# A minibinder against the damage-inducible protein DinB

The target was the damage-inducible protein DinB from Bacteroidota, possibly a single domain of it: MLAAIIIKELKEEIATSSKMLAIVPADKLDWQPHPKSMSLGKLAGHIAEIHGWFKFCIDVEEVDFGLQPWETPKATDGAGFANIAKAFSEDSLKSLSETDDDTYLNKRWVMKYHGQLIMDFSKYEAIRHCMSQLIHHRAQLGVFLRLLDIPIPGSYGPSADEM

The starting design was an 88-residue minibinder: SEAAEEVAEELKERAEEEDLDSEEAAELAKELAKEYGYEDDEVSVLVAKARDDDGDDDIEAYQVVLSFVDEDGYYRFTFKYRAKKKHH

Predicted complex (target, then binder):
Amino acid sequence: MLAAIIIKELKEEIATSSKMLAIVPADKLDWQPHPKSMSLGKLAGHIAEIHGWFKFCIDVEEVDFGLQPWETPKATDGAGFANIAKAFSEDSLKSLSETDDDTYLNKRWVMKYHGQLIMDFSKYEAIRHCMSQLIHHRAQLGVFLRLLDIPIPGSYGPSADEM
Amino acid sequence: SEAAEEVAEELKERAEEEDLDSEEAAELAKELAKEYGYEDDEVSVLVAKARDDDGDDDIEAYQVVLSFVDEDGYYRFTFKYRAKKKHH
């Protein structure tokens, strides 16, 4: 069943995200590497909320983000961001485990912006997109933390701080 | 928090009773949150067309994701409501 494969991957990513988020320094949340970049706090909140998008992709047929702007979660420190990600992950793992292959392969997830079609994915394709977004932004977080001289844990192997 | 729970409960009740669409429900959520003392950047709402295996042609299911941040932390409420479809 696809659920077992997806959940196995997501559990590994959750564990990696938990370690990375937990070390976000409370006194640097407004820091940016560049004026066009997200702040550290916004990036951490965005990473945390992606852990809930897996449930959202299962539960929702269509969303128009142009009609309802969404703010990323806020927390005061790394422990707060990690706790948000954990809560979202628990909801997502439950939803994924209760979903059958027909839903993953044959049900749609549609995203619009002000009525314009942006994406039309199968549930499975939407989940893969969310996974890519998580990995992408978490890699950004690693770079942000490095630029702030904060040791980082390994993701798919040891980091320089673990060697 | 108790205030965040009150907003979520009232939103669900009124969205169902008034047959609100996604935009109307999102607007009401922001209004209710303000009435309970939340600033705009302390509340987020997303209302989307939900998966509804038991759907009626005249009824739409919506999923609401409503989140708050306050001094005690971050809270999220997720619920569905059903409403009559709007026609043009």
């Amino acid at each position: 069943m696809l659920a077992a494969i997806i959940i196995k991957e997501l559990k590994e990513e959750i564990a990696t995200s938990s370690k990375m988020l937990a070390i976000v320094p409370a006194d640097k949340l407004d820091w940016q590497p560049h004026p066009k970049s997200m702040s550290l706090g916004k990036l951490a909140g965005h990473i945390a909320e992606i852990h809930g998008w897996f449930k959202f992709c299962i539960d929702v047929e269509e969303v128009d983000f142009g009609l309802q702007p969404w703010e990323t979660p806020k927390a005061t420190d790394g422990a707060g961001f990690a706790n948000i990600a954990k809560a979202f992950s628990e909801d997502s793992l439950k939803s994924l485990s209760e979903t059958d292959d027909d839903t993953y392969l044959n049900k749609r997830w549609v995203m619009k912006y002000h009525g314009q079609l942006i994406m039309d994915f199968s549930k499975y394709e939407a989940i893969r997109h969310c996974m890519s977004q998580l990995i992408h932004h978490r890699a950004q977080l690693g770079v942000f933390l490095r630029l702030l001289d904060i040791p980082i844990p390994g993701s798919y192997g040891p980091s320089a701080d673990e060697m | 928090s108790e205030a965040a729970e009150e907003v979520a409960e009232e939103l669900k009740e009124r969205a169902e009773e008034e047959d609100l669409d996604s935009e109307e429900a999102a607007e009401l959520a922001k209004e209710l949150a303000k009435e309970y003392g939340y600033e705009d950047d302390e509340v987020s709402v997303l209302v989307a067309k939900a998966r509804d295996d038991d759907g009626d042609d005249d009824i739409e299911a919506y999923q609401v994701v409503l989140s708050f941040v306050d001094e005690d932390g971050y809270y999220r409420f997720t619920f569905k409501y059903r409403a009559k479809k709007k026609h043009h």

The site combined a short target strand (Glu61 to Val63), nearby loops and a hydrophobic surface including Phe56, Phe65, Trp70, Pro73, Ile84 and Phe88. The binder paired its first strand with the target strand and laid side chains from three strands across that surface. All structures and binding outcomes described here were computed, not measured.

## The paired strand and the face of the sheet

Round 1 combined K49P and Y74W. Binder Lys49 had formed backbone hydrogen bonds with target Glu61 and Glu62 and a salt bridge to the latter, while binder Tyr74 rested on target Pro73, Ile84 and Phe88. Predicted binding was far weaker, and the complex could not be modelled reliably. Proline lacks a backbone NH and probably disrupted strand pairing, though the tryptophan may have contributed.

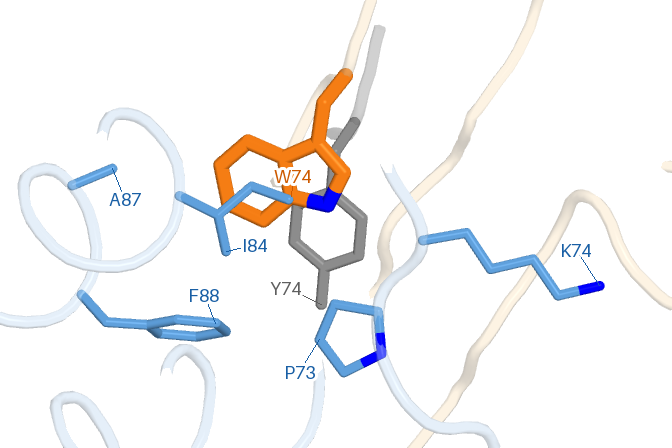
Y74W near target Pro73, Ile84 and Phe88, with the old side chain gray, the new one orange and target residues blue. In every panel, a dashed line is a polar contact in that particular model; a bond that most other predictions lack is treated as absent in the text.

Round 2 tried V47Y in the binder's first strand, where valine had a backbone hydrogen bond with target Gln68. The variant was greatly inferior by the score. Its placement was uncertain, but an aromatic ring may have been too bulky here.

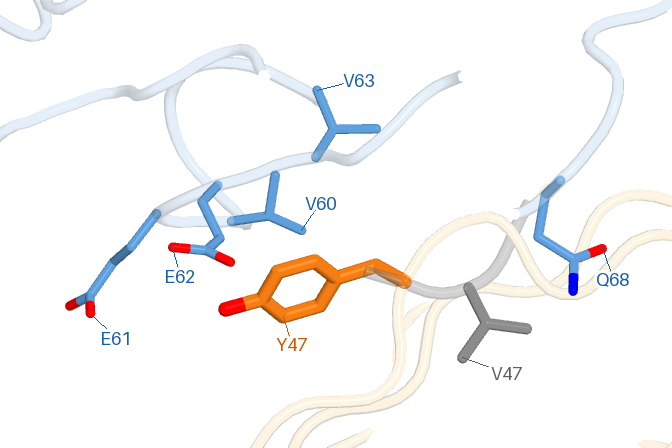
V47Y with target Val60 to Val63 and Gln68.

In round 3, Q63V and R76M changed the binder's second and third strands. Gln63 had touched target Asp59 and Val60, hydrogen bonding to the aspartate, and Arg76 lay against target Phe88. Predicted binding was essentially unchanged, and the starting design remained the running best. Both new residues preserved the packing, although the hydrogen bond disappeared and binder Arg51 came near the like charge of target Lys123. Packing may have mattered more than that bond.

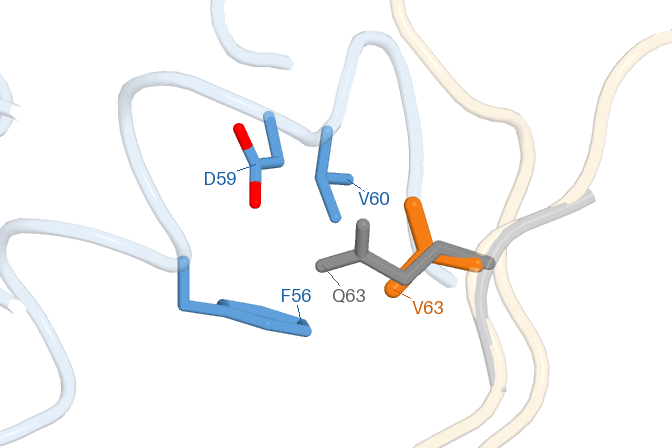
Q63V with target Phe56, Asp59 and Val60.

## The second helix and the target's Leu67 and Gln68

Round 4 paired E23M, at a binder helix position without a steady target contact, with V47L, at the residue whose backbone bonded to target Gln68. Together they were predicted to impair binding. Met23 reached target Leu67 and Leu47 kept the backbone bond, but binder Gln63 stopped packing against target Asp59. These small shifts did not clearly explain the decline.

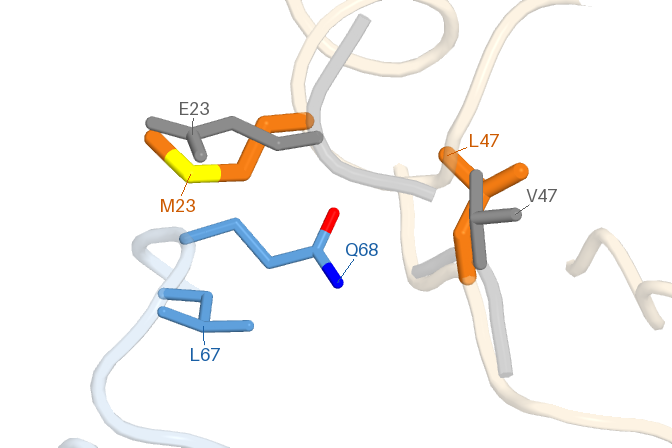
V47L and E23M with target Leu67 and Gln68.

Round 5 made the replacement A26I in the same helix, where alanine had touched target Gln68. This design was expected to be a stronger binder and became the running best. Ile26 covered both Leu67 and Gln68 of the target. The added hydrophobic contact apparently outweighed losing binder Val47's backbone bond and binder Gln63's packing on target Asp59.

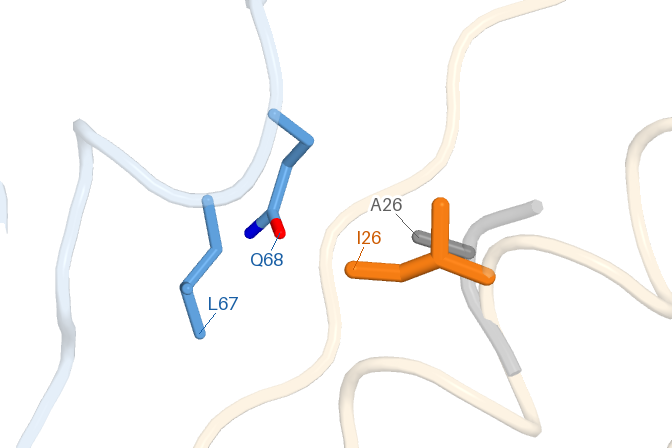
A26I with target Leu67 and Gln68.

## The hydrophobic surface and its rim

Round 6 introduced L46Y and Q63E. Binder Leu46 had sat among target Phe56, Val63, Phe65 and Trp70, and binder Gln63 had bonded to target Asp59 and touched Val60. The pair was predicted to impair binding severely, leaving no dependable model of the complex. Tyrosine could have crowded the hydrophobic cluster, or glutamate could have been repelled by Asp59.

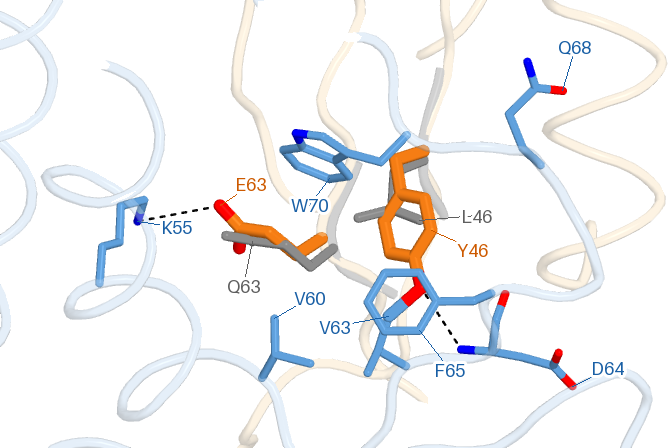
L46Y and Q63E with target Lys55, Val60, Val63, Phe65 and Trp70.

V45M and Y74R came together in round 7. Binder Val45 had only grazed target Gln68 and Trp70, whereas Tyr74 covered target Pro73, Ile84 and Phe88. By the score, the result was far inferior. Met45 stayed peripheral and Arg74 retained only Pro73. Elsewhere, binder Gln63, Val65 and Val69 lost contacts with target Asp59, Phe56 and Lys74, respectively. A charged side chain plausibly suited the nonpolar patch poorly, though its effect was not isolated.

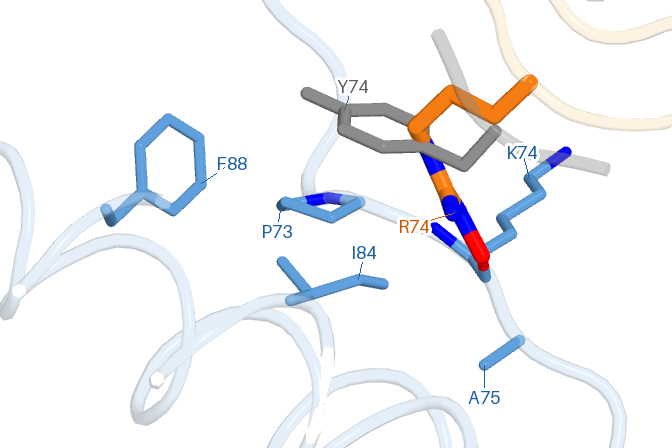
Y74R with target Pro73, Ile84 and Phe88.

Round 8 tested Y74A alone, at the same binder tyrosine on target Pro73, Ile84 and Phe88. Predicted binding became much weaker. Alanine made no lasting target contact, and the design also lost binder Glu23's contact with target Leu67 and Gln63's bond to target Asp59. The ring thus appeared to be an anchor that a methyl group could not replace.

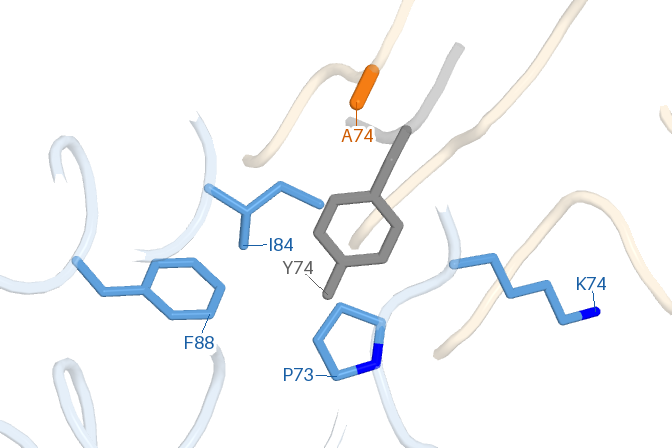
Y74A with target Pro73, Ile84 and Phe88.

Round 9 brought D41N to a binder loop. Asp41, initially salt-bridged to target Lys74, only brushed it in the running best. The variant was comparable by the score and was not kept. Asparagine made the same faint contact, suggesting that the charge contributed little.

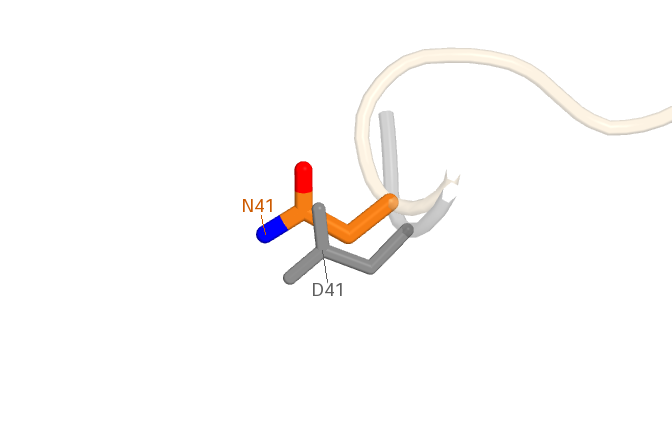
D41N, with no target residue close enough to draw.

Round 10 combined V47F and A48V in the first strand. Binder Val47 had by then only a marginal contact with target Gln68, and Ala48 fitted against target Val60 and Val63. The design was expected to be a far weaker binder, and its position on the target was unresolved. Phenylalanine echoed the earlier tyrosine at 47, but valine at 48 might also have obstructed the strands' close approach.

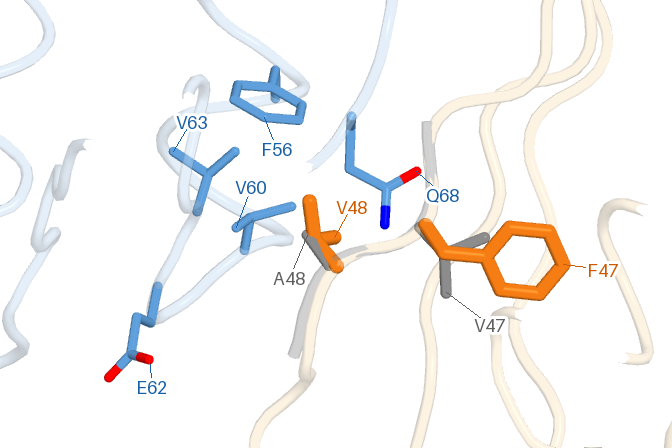
A48V and V47F with target Phe56, Val60, Val63 and Gln68.

In round 11, the replacements were L46M and V65L. Binder Leu46 had contacted target Phe56, Val63, Phe65 and Trp70, with binder Val65 sharing Phe56 and Trp70. Predicted binding was weaker. Met46 exchanged target Val63 for Gln68, and Leu65 left both its aromatic partners for target Phe88. Binder Arg76 gained contacts with target Ala87 and Asp91, while Gln63 lost its bond to target Asp59. The longer side chains may have spoiled a close central fit.

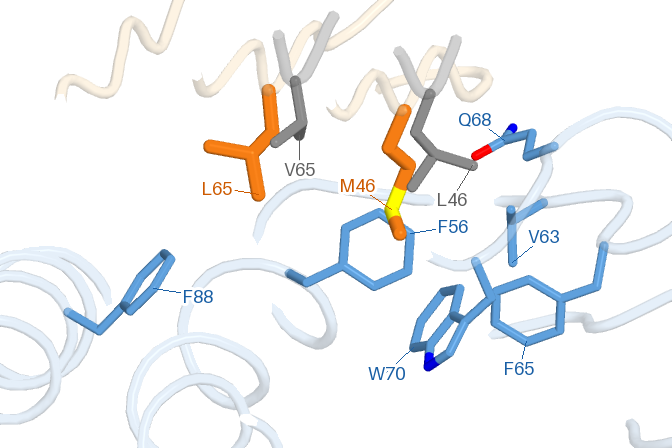
L46M and V65L with target Phe56, Val63, Phe65, Trp70 and Phe88.

## The third strand and the surrounding contacts

Round 12 tried R76Y. In the running best, binder Arg76 had a salt bridge with target Glu49 and leaned on target Trp70 and Phe88. The replacement was predicted to improve binding and was carried forward alongside Ile26. Tyr76 packed against target Ala87 and Phe88 and hydrogen bonded to their backbone and to Asp91. A ring with a polar group seemed to suit this helix surface, despite the loss of the salt bridge and of binder Gln63's bond to target Asp59.

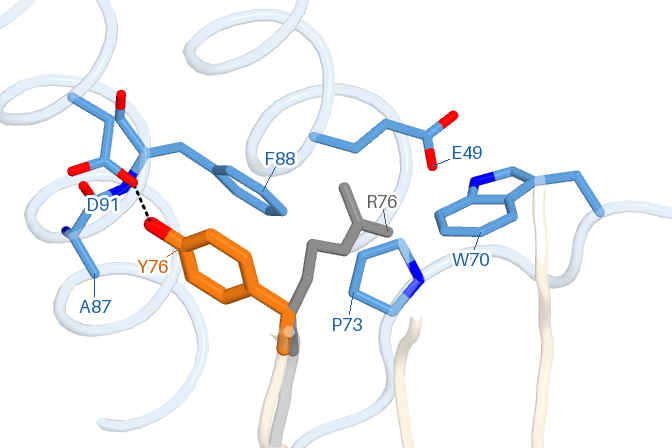
R76Y with target Glu49, Trp70, Ala87, Phe88 and Asp91.

Round 13 joined A50W with Y74I. Binder Ala50 had lightly touched target Asp59, Val60 and Glu61, and Tyr74 still occupied the patch at target Pro73, Ile84 and Phe88. This combination was greatly inferior by the score and yielded no trustworthy arrangement. Tryptophan may have crowded the strand junction, and isoleucine may have covered less of the patch.

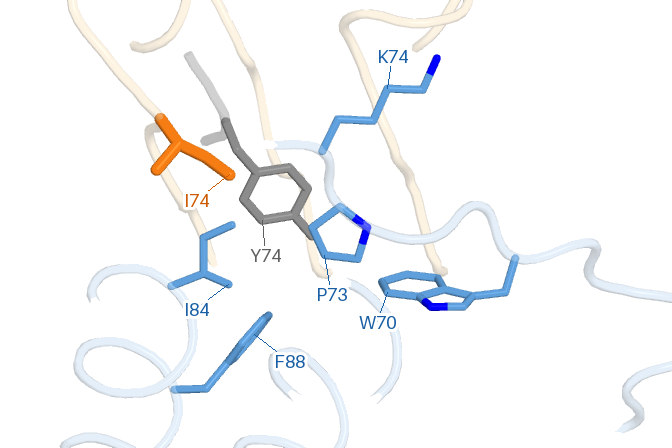
Y74I with target Trp70, Pro73, Ile84 and Phe88.

Round 14 returned to the binder loop with D41E, where aspartate scarcely reached target Lys74. Predicted binding stayed about level, so the running best stood. The longer glutamate found no steady partner, again suggesting a peripheral position.

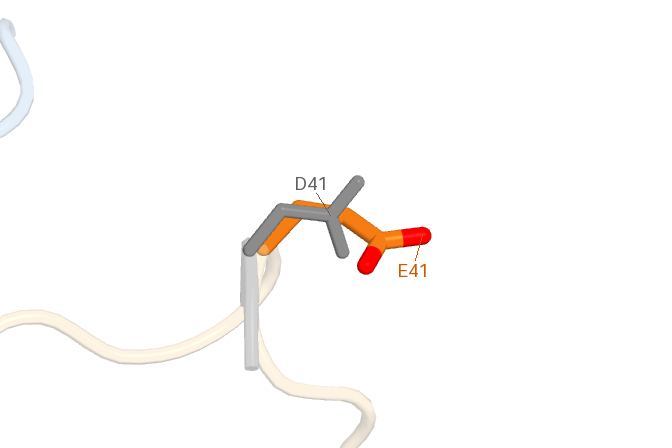
D41E, with no target residue near enough to show.

Round 15 combined A48G and Y76H. Binder Ala48 had packed against target Val60 and Val63, and Tyr76 had engaged target Ala87, Phe88 and Asp91. The pair was superior by the score and became the running best. Gly48 only skimmed target Phe56, Val60, Glu62 and Val63. His76 kept the packing and the Asp91 bond without the backbone bonds, and binder Gln63 gained contact with target Phe56. Smaller residues may have let the sheet settle closer, but neither replacement could be credited separately.

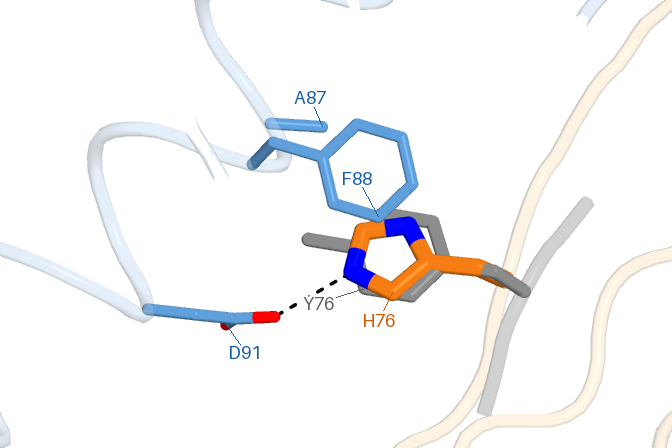
Y76H with target Ala87, Phe88 and Asp91.

Round 16 placed Q63N and S67P in the second strand. Binder Gln63 had rested on target Phe56 and Val60, and Ser67 on target Trp70. A much weaker binder was expected from this pair. Asn63 lost Phe56, while Pro67 still touched Trp70. Binder Arg51 lost its hydrogen bonds to the backbone of target Ile58 and Asp59 and its contact with Thr103, although binder Asp41, Leu46 and Lys49 gained contacts. Proline may have distorted the sheet, with the shorter amide possibly adding to the loss.

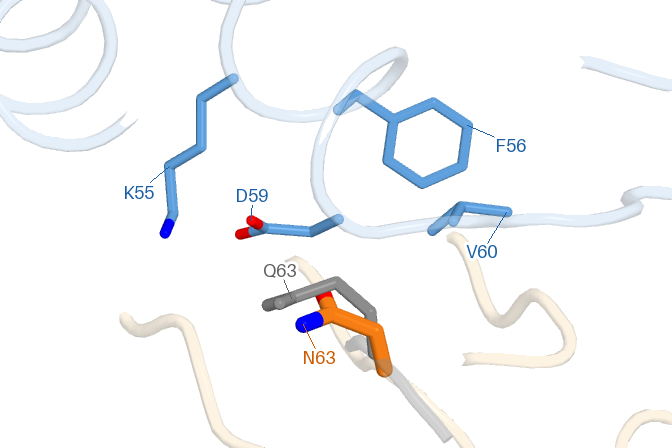
Q63N with target Lys55, Phe56, Asp59 and Val60.

Round 17 tested Y74W by itself, at the binder tyrosine lying on target Pro73, Ile84 and Phe88. Predicted binding was weaker. Tryptophan touched the same three residues, so the contacts offered no explanation, though the larger ring may have fitted less well. The decline was milder than in round 1, consistent with Pro49 having done additional harm there.

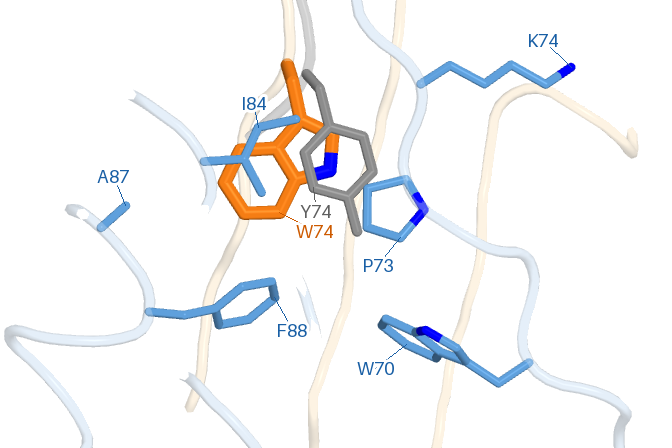
Y74W with target Trp70, Pro73, Ile84 and Phe88.

## What the target favored

The overall best came from round 15 and carried A26I, A48G and Y76H. It was far superior to the start by the score, and its interface was modelled with confidence.

Its sequence was: SEAAEEVAEELKERAEEEDLDSEEAIELAKELAKEYGYEDDEVSVLVGKARDDDGDDDIEAYQVVLSFVDEDGYYHFTFKYRAKKKHH

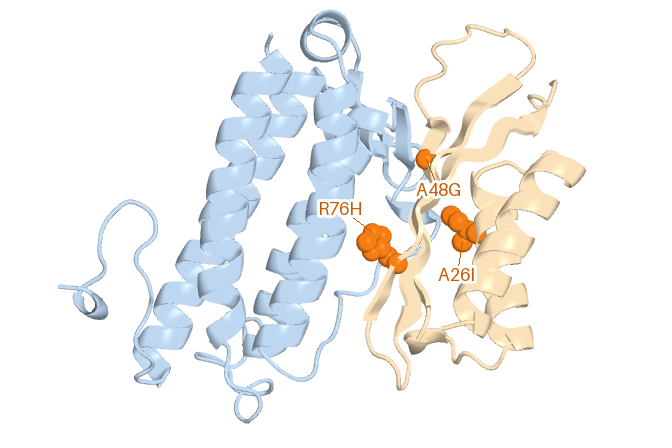
The whole final complex, with the target pale blue, the binder pale orange and side chains differing from the start as orange spheres.

The predictions favored a sheet held by backbone bonds from binder Lys49 and Arg51 to the target's Ile58 to Glu62 stretch. At the centre, they favored moderately sized aliphatic residues, binder Leu46 and Val65, against target Phe56 and Trp70, with Gln63 packing alongside. Tyrosine was the preferred residue tried at binder position 74, covering target Pro73, Ile84 and Phe88. Position 76 suited a ring able to pack on target Ala87 and Phe88 while hydrogen bonding to Asp91, and the best design paired histidine there with glycine at 48. Isoleucine at 26 added hydrophobic contact with target Leu67, while the replacements at 41 made little difference.

The predictions disfavored an aromatic residue at binder position 47 and both shrinking and enlarging Tyr74. Designs with strand prolines, larger residues at 46, 48, 50 or 65, or glutamate at 63 also fared worse, although those warnings came only from paired replacements.